A tryptophan, set in a loop just ahead of a hydrophobic stretch of helix, marks the site addressed here on ribosomal RNA large subunit methyltransferase H from Zymomonas mobilis subsp. mobilis. The binder is a 63-residue, three-helix minibinder.

Target sequence: MKIHIIARGRIGRSPEGELVERYMKRLSWPYRITELPDRASNAPLPPAPPHSITVAMDEKGKTWRSMEFAQKIGNWQDEGRSEIRFLIGAADGLREEERAAADMYFAFGAATWPHMLARAMLAEQLWRASAILSGHPYHREG

Starting binder: VAEPLTPEEIERGLAYLRKGMRAYARIYPDSPAVPEFFAIIESYGREPKGKEVLAEWYHANLR

Co-folded model of the target and the binder:
């Protein structure tokens, strides 16, 4: 199973970018990050691979604790999903086409987050999910 | 064209980043990313290259 973060805008050198690098390197899953232009006239999402799941990072999505997030990913892995895709929009949010392509919506609480911070938050949650699933079904020691 | 931040703008940028990370900590209180992020942004407030990065971030995010 592969992790694919698809995000609009270049994170560049930033406080958020340092966290993304730290946590994505520690994942037990193969991963890639695709940065799309935030103002390109014709930059569609990469095509979804067969048996993939697409999760939109959207403020109107559901908020899960780290254990719930890990359980979702573990279930997709047990179902034989090839790739889990996480969509992060530009500062003005996801495009309607991108929302329509998603199988699920996820948020970090009710607040609107700066889109670069959301990327770092996702990377940390992915690493925590990786640690939870590799340790045992219910991680209790942190 | 990003201009250098005033000391007041530096503090506003740091405060904004801290506020976001504190809100994250309320949802994920055991996250190790929280103290790591605070350490990163504090070093950015002190070092010349870090101040340049903060200025680019500030103008892109707090306008």
């Amino acid at each position: 199973m592969k992790i694919h973060i698809i995000a609009r805008g270049r994170i560049g050198r930033s406080p958020e970018g340092e966290l993304v690098e730290r946590y994505m390197k520690r994942l037990s899953w193969p991963y890639r990050i695709t940065e799309l232009p935030d103002r390109a006239s014709n930059a569609p999402l990469p095509p979804a691979p067969p048996h993939s799941i697409t999760v939109a990072m959207d403020e109107k999505g559901k908020t899960w604790r780290s254990m719930e997030f890990a359980q979702k990913i573990g279930n997709w892995q047990d179902e034989g999903r090839s790739e889990i895709r996480f969509l992060i929009g530009a500062a003005d949010g996801l495009r309607e086409e991108e929302r329509a392509a998603a199988d699920m919506y996820f948020a970090f609480g009710a607040a609107t987050w700066p889109h670069m911070l959301a990327r770092a938050m996702l990377a940390e949650q992915l690493w925590r999910a990786s640690a939870i699933l590799s340790g045992h079904p219910y991680h209790r020691e942190g | 064209v990003a201009e250098p931040l005033t000391p007041e703008e530096i503090e506003r940028g740091l405060a904004y980043l801290r506020k976001g990370m504190r809100a994250y900590a309320r949802i994920y209180p055991d996250s190790p990313a929280v103290p790591e992020f605070f350490a990163i942004i504090e070093s950015y407030g002190r070092e010349p290259k870090g101040k340049e990065v903060l200025a680019e971030w500030y103008h892109a995010n707090l306008r």

Nothing here is measured in the laboratory: every structure and outcome is a computed prediction. Each mutant is compared with its parent, the best design up to that point. Substitutions arrive in groups, so their individual roles can only be inferred. Target residues are identified as such, and all others belong to the binder.

Compared with the starting parent, the mutant carrying S31->D, P32->W and V53->T shows a predicted loss of affinity. In the parent, loop residue S31 hydrogen-bonds to target E124, P32 rests on target W127, and V53 in helix 3 meets target R13 and S14. The mutant cannot be placed reliably, although an aspartate beside target E124 would plausibly be repelled.

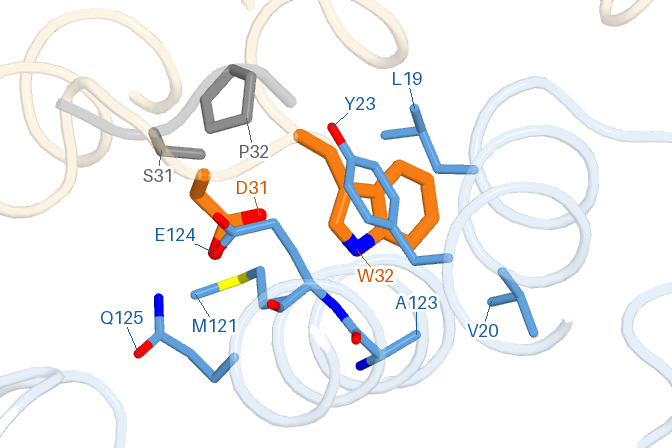
P32->W and S31->D are overlaid on the parent's pose near target Y23 and E124, with old side chains gray, new ones orange and target residues blue. Throughout, dashed lines are the polar contacts of just the one model drawn; the text counts only contacts that most of the models share.

When Y16->W, Y28->T and Y44->E are introduced, predicted binding weakens. The parent's Y16 lies against target P114, and Y44 hydrogen-bonds to target E18. Y28 bonds to the backbone of target W64 and contacts target R65, S66, F108 and Q125. The new contacts are uncertain, but threonine is probably too short to fill that space.

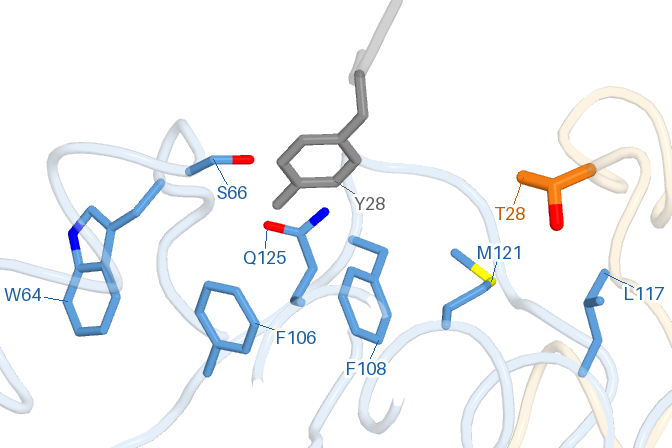
Y28->T is overlaid on the parent's pose beside target W64, F108 and Q125.

Introducing M21->L, S31->Q and I41->Y is expected to raise binding substantially. In helix 1, M21 only grazes target L19 and L117, whereas L21 packs against the loop tryptophan, target W113. Q31 keeps the hydrogen bond to target E124 and reaches target Q125 and R128, while position 41 loses its contact with target P15. The whole binder shifts, bringing L17 onto target W113 and Y16 to target A111 and T112. This reseating may matter more than any single new contact. The mutant becomes the parent.

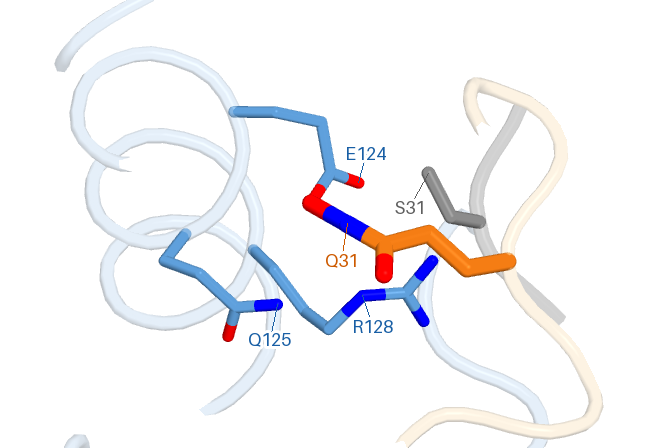
S31->Q is shown with target E124, Q125 and R128.

After V1->D, F37->V and Y44->K, the binder is predicted to bind much more loosely. F37 in helix 2 covers a hydrophobic patch of target L19, L117, A120 and M121, and the smaller valine no longer reaches the latter two. K44 replaces the tyrosine's hydrogen bond to target E16 with a salt bridge but leaves target P114. Position 1 has no lasting contact either way, so lost nonpolar packing is the likelier cause.

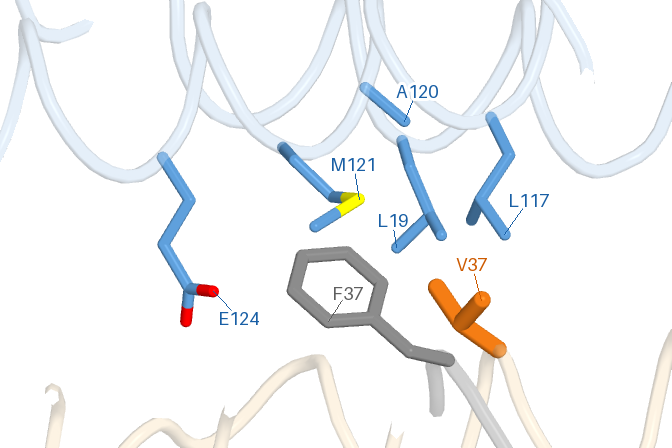
F37->V is shown with target L19, L117, A120 and M121.

The G20->I, I27->E and A60->Y mutant, set against the parent, is modelled as a much weaker binder. I20 presses on target A111 and W113, which glycine scarcely reaches, and E27 loses target T63 and R65. Y60, like alanine, lies on target A91 and D92. Meanwhile Y16 releases target A111 and T112, and Y24 loses its bond to target Q125, suggesting that added bulk unseats helix 1.

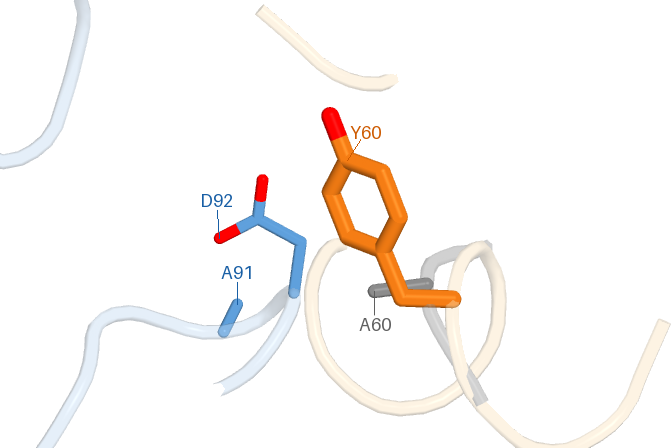
A60->Y is shown with target A91 and D92.

Relative to the parent, the binder carrying I27->Q, Y28->N and F37->L loses predicted affinity. Q27 only brushes target T63. N28 hydrogen-bonds to target S66 and Q125 but gives up the ring's packing and the bond to target W64. L37 retains target L117 and M121 while losing target L19 and A120. The new polar contacts apparently do not make up for the missing aromatic rings.

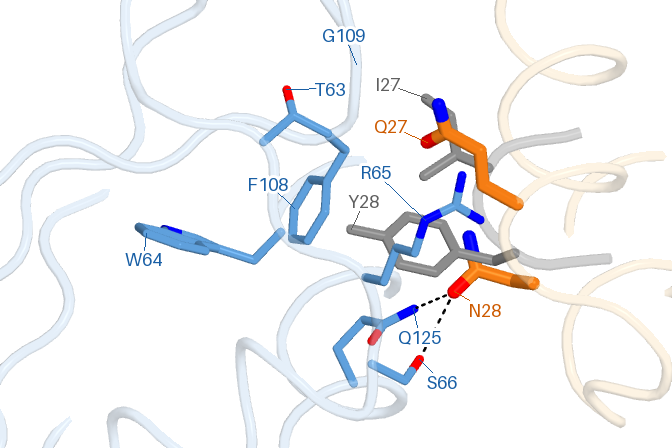
Y28->N and I27->Q are shown with target T63, W64, S66 and Q125.

When I27->V, F37->H and Y44->K are introduced, computed binding is greatly weakened. No dependable arrangement of the complex emerges, so the new contacts are unknown. Histidine is probably too polar for the patch around target L117 that F37 occupies, and lysine lacks the ring that Y44 lays on target P114.

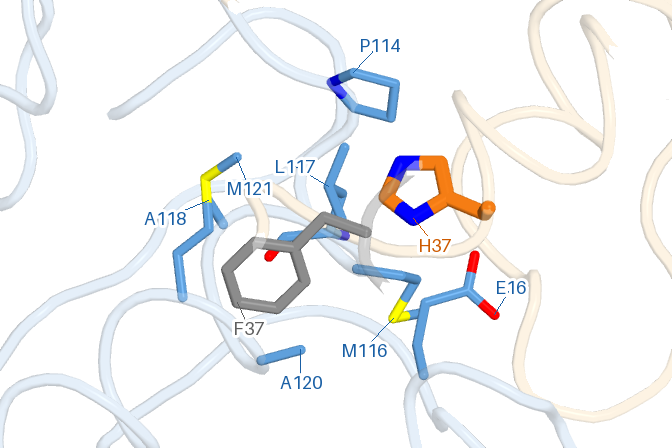
F37->H is overlaid on the parent's pose near target L117, A120 and M121.

Introducing Q31->S, E36->D and Y41->I is predicted to raise binding. I41 in helix 2 packs against target L117, whereas the tyrosine has no stable partner. S31 keeps only the bond to target E124, which Y24 now also engages. D36 preserves the glutamate's salt bridge to target R22 and contact with target L19. Fuller coverage of the hydrophobic patch may explain the gain. This mutant becomes the parent and, with positions 31 and 41 restored, differs from the start only by M21->L and E36->D.

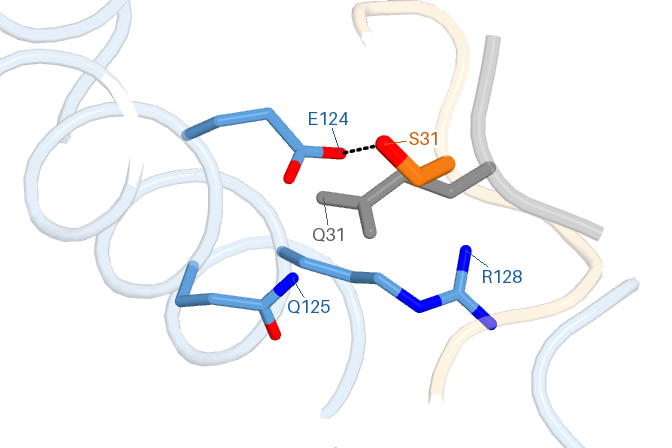
Q31->S is shown with target E124, Q125 and R128.

After I27->W, Y28->W and P29->R, the binder is expected to bind more loosely. W27 stays on target T63 without the backbone bond to target R65, and R29 loses proline's marginal contact with that arginine. W28 still packs broadly, including on target F108 and Q125, but no longer bonds to the backbone of target W64. Aromatic bulk alone may therefore be insufficient at position 28.

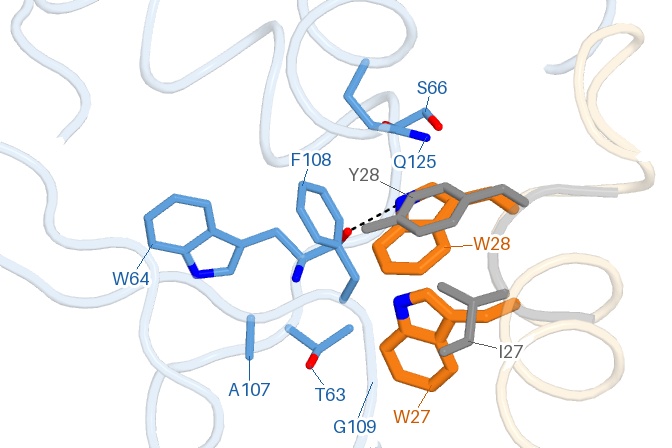
Y28->W and I27->W are shown with target T63, W64, F108 and Q125.

The Y16->L, L21->F and Y44->V mutant is a much weaker predicted binder than the parent. L16 loses the packing on target A111 and the hydrogen bonds to target T112, and V44 loses target E16 and P114. F21 keeps target W113 and adds target M121, which seemingly cannot offset the removal of tyrosines that both pack and hydrogen-bond.

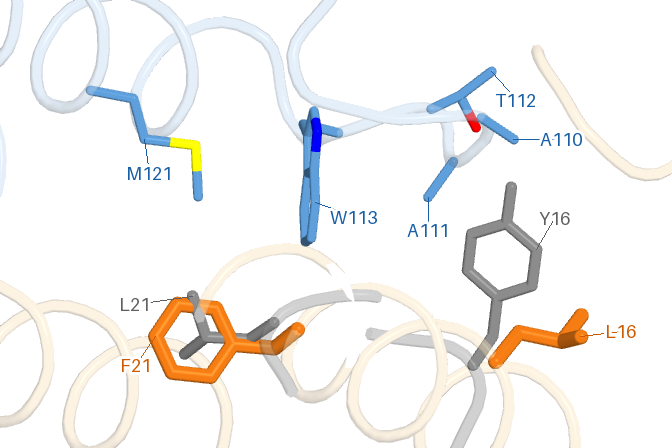
L21->F and Y16->L are shown with target A111, T112, W113 and M121.

Compared with the parent, the binder carrying Y28->L, D30->R and E56->L shows a loss of computed affinity. L28 leaves the tyrosine's site by target W64 and F108 for target R128. Reversing the charge at loop position 30 breaks the salt bridge to that same arginine. L56 removes a negative charge near target D38 but loosens the contact with target A91, and any electrostatic relief appears to be outweighed.

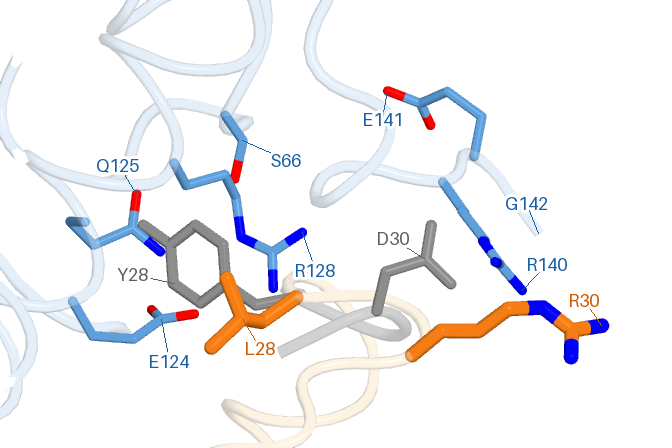
Y28->L and D30->R are shown with target Q125, R128 and R140.

When L17->R, I27->V and Y44->E are introduced, predicted binding falls sharply. R17 keeps target P114 but loses target W113, while V27 still touches target T63. E44 puts a like charge beside target E16, the tyrosine's hydrogen-bond partner, and W57 also disengages from target T112 and W113. Repulsion and poorer packing around the tryptophan probably both contribute.

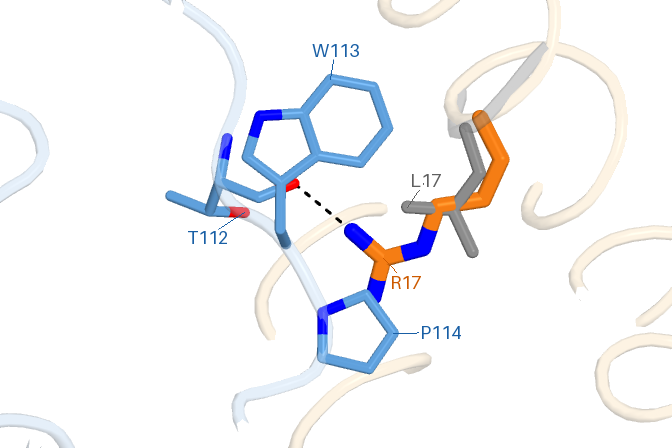
L17->R is shown with target T112, W113 and P114.

Introducing L17->A, F37->L and I41->W is expected to lower binding markedly. Alanine falls short of target W113 and P114, and L37 again misses target L19 and A120. W41 keeps target L117 and adds target P114, but bulk at this position does not seem to repair the gaps elsewhere.

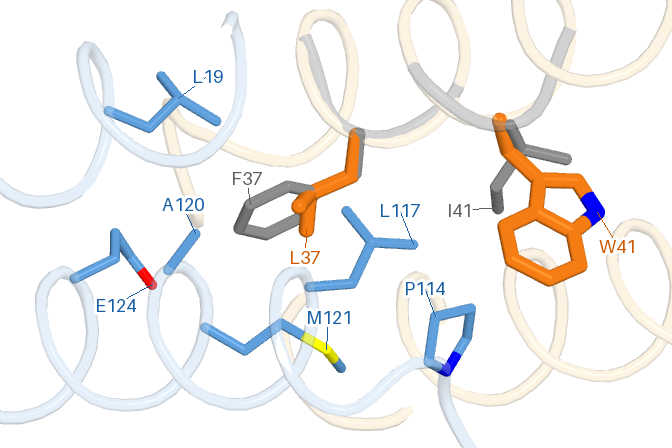
F37->L and I41->W are shown with target L19, P114, L117 and M121.

After K19->S, I27->L and R46->K, the binder is predicted to bind about as before, and the parent is retained. Positions 19 and 46 make no persistent target contact in either form. L27 still packs against target T63 but lacks the backbone bond to target R65, suggesting that this bond is dispensable.

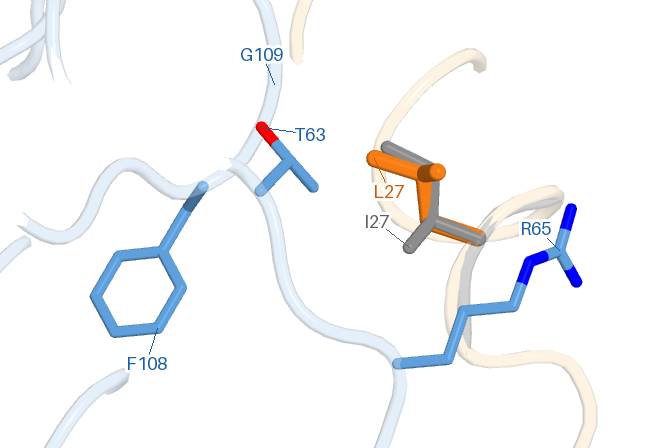
I27->L is shown with target T63 and R65.

The L21->A, D36->E and E47->D mutant is modelled as roughly equivalent to the parent and is not carried forward. A21 only skims target W113, E36 keeps target L19 and R22, and loop position 47 remains without a partner. Leucine's packing on the tryptophan thus appears nonessential. The earlier large gain may owe more to removing methionine than to adding leucine, although no mutant tests this alone.

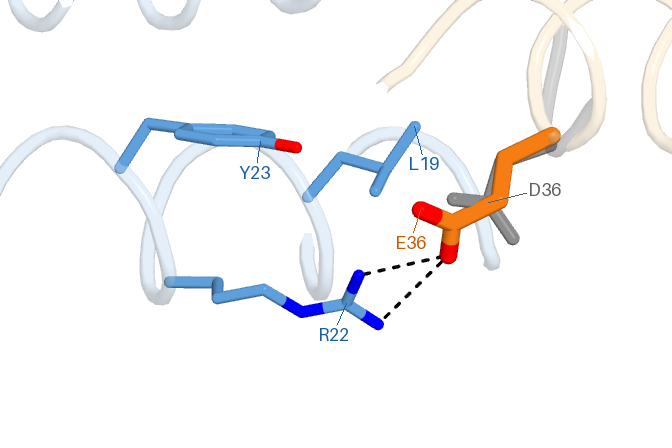
D36->E is shown with target L19, R22 and Y23.

Against the parent, the binder carrying I27->K, W57->Y and N61->T shows reduced predicted affinity. K27 retains only target T63. In helix 3, Y57 keeps the tryptophan's packing on target W113 and P114 and bonds to the backbone of target T112, while T61 loses the bond to target A91. Elsewhere, Y16 loses target A111, and Y28 stops packing on target W64 and F108. The contacts do not single out a cause.

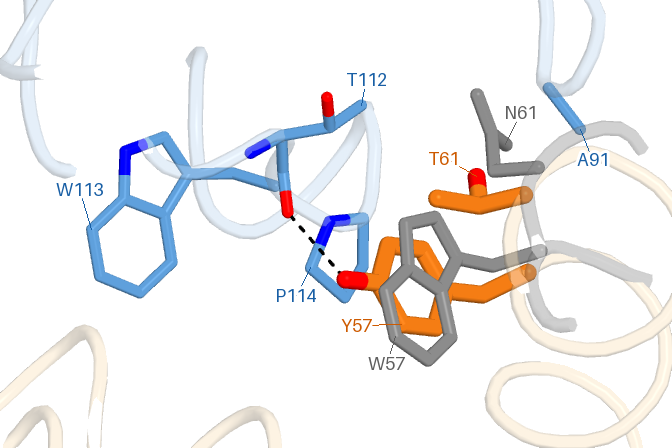
W57->Y and N61->T are shown with target A91, T112, W113 and P114.

The best design overall carries M21->L and E36->D. Its interface is modelled with confidence, and its predicted binding is far better than that of the starting binder.

Final binder: VAEPLTPEEIERGLAYLRKGLRAYARIYPDSPAVPDFFAIIESYGREPKGKEVLAEWYHANLR

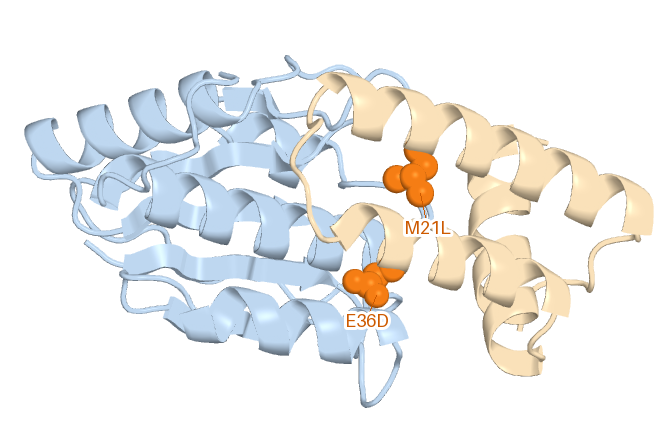
The final complex is shown with the target pale blue, the binder pale orange and the side chains that differ from the start as orange spheres.

For this target, the predictions favor a hydrophobic center bordered by tyrosines. Phenylalanine at position 37 spans target L19, L117, A120 and M121, supported by isoleucines at 40 and 41, while L17 and W57 pack around target W113 and P114. Among the tyrosines, Y16 bonds to target T112, Y24 to target E124 and Q125, Y28 to the backbone of target W64, and Y44 to target E16. Every mutant replacing Y16, L17, Y28, F37 or Y44 fares worse, though always with other substitutions present. At the rim, acidic residues at 30 and 36 complement target R128 and R22, and a neutral hydrogen-bonding residue at 31 suits target E124.

The predictions leave room for leucine or alanine at 21, isoleucine or leucine at 27, and either acid at 36. They disfavor designs that shrink F37 or make it polar, replace the interface tyrosines, add bulk at G20, reverse the charge of D30, or place an acid beside target E16 or E124.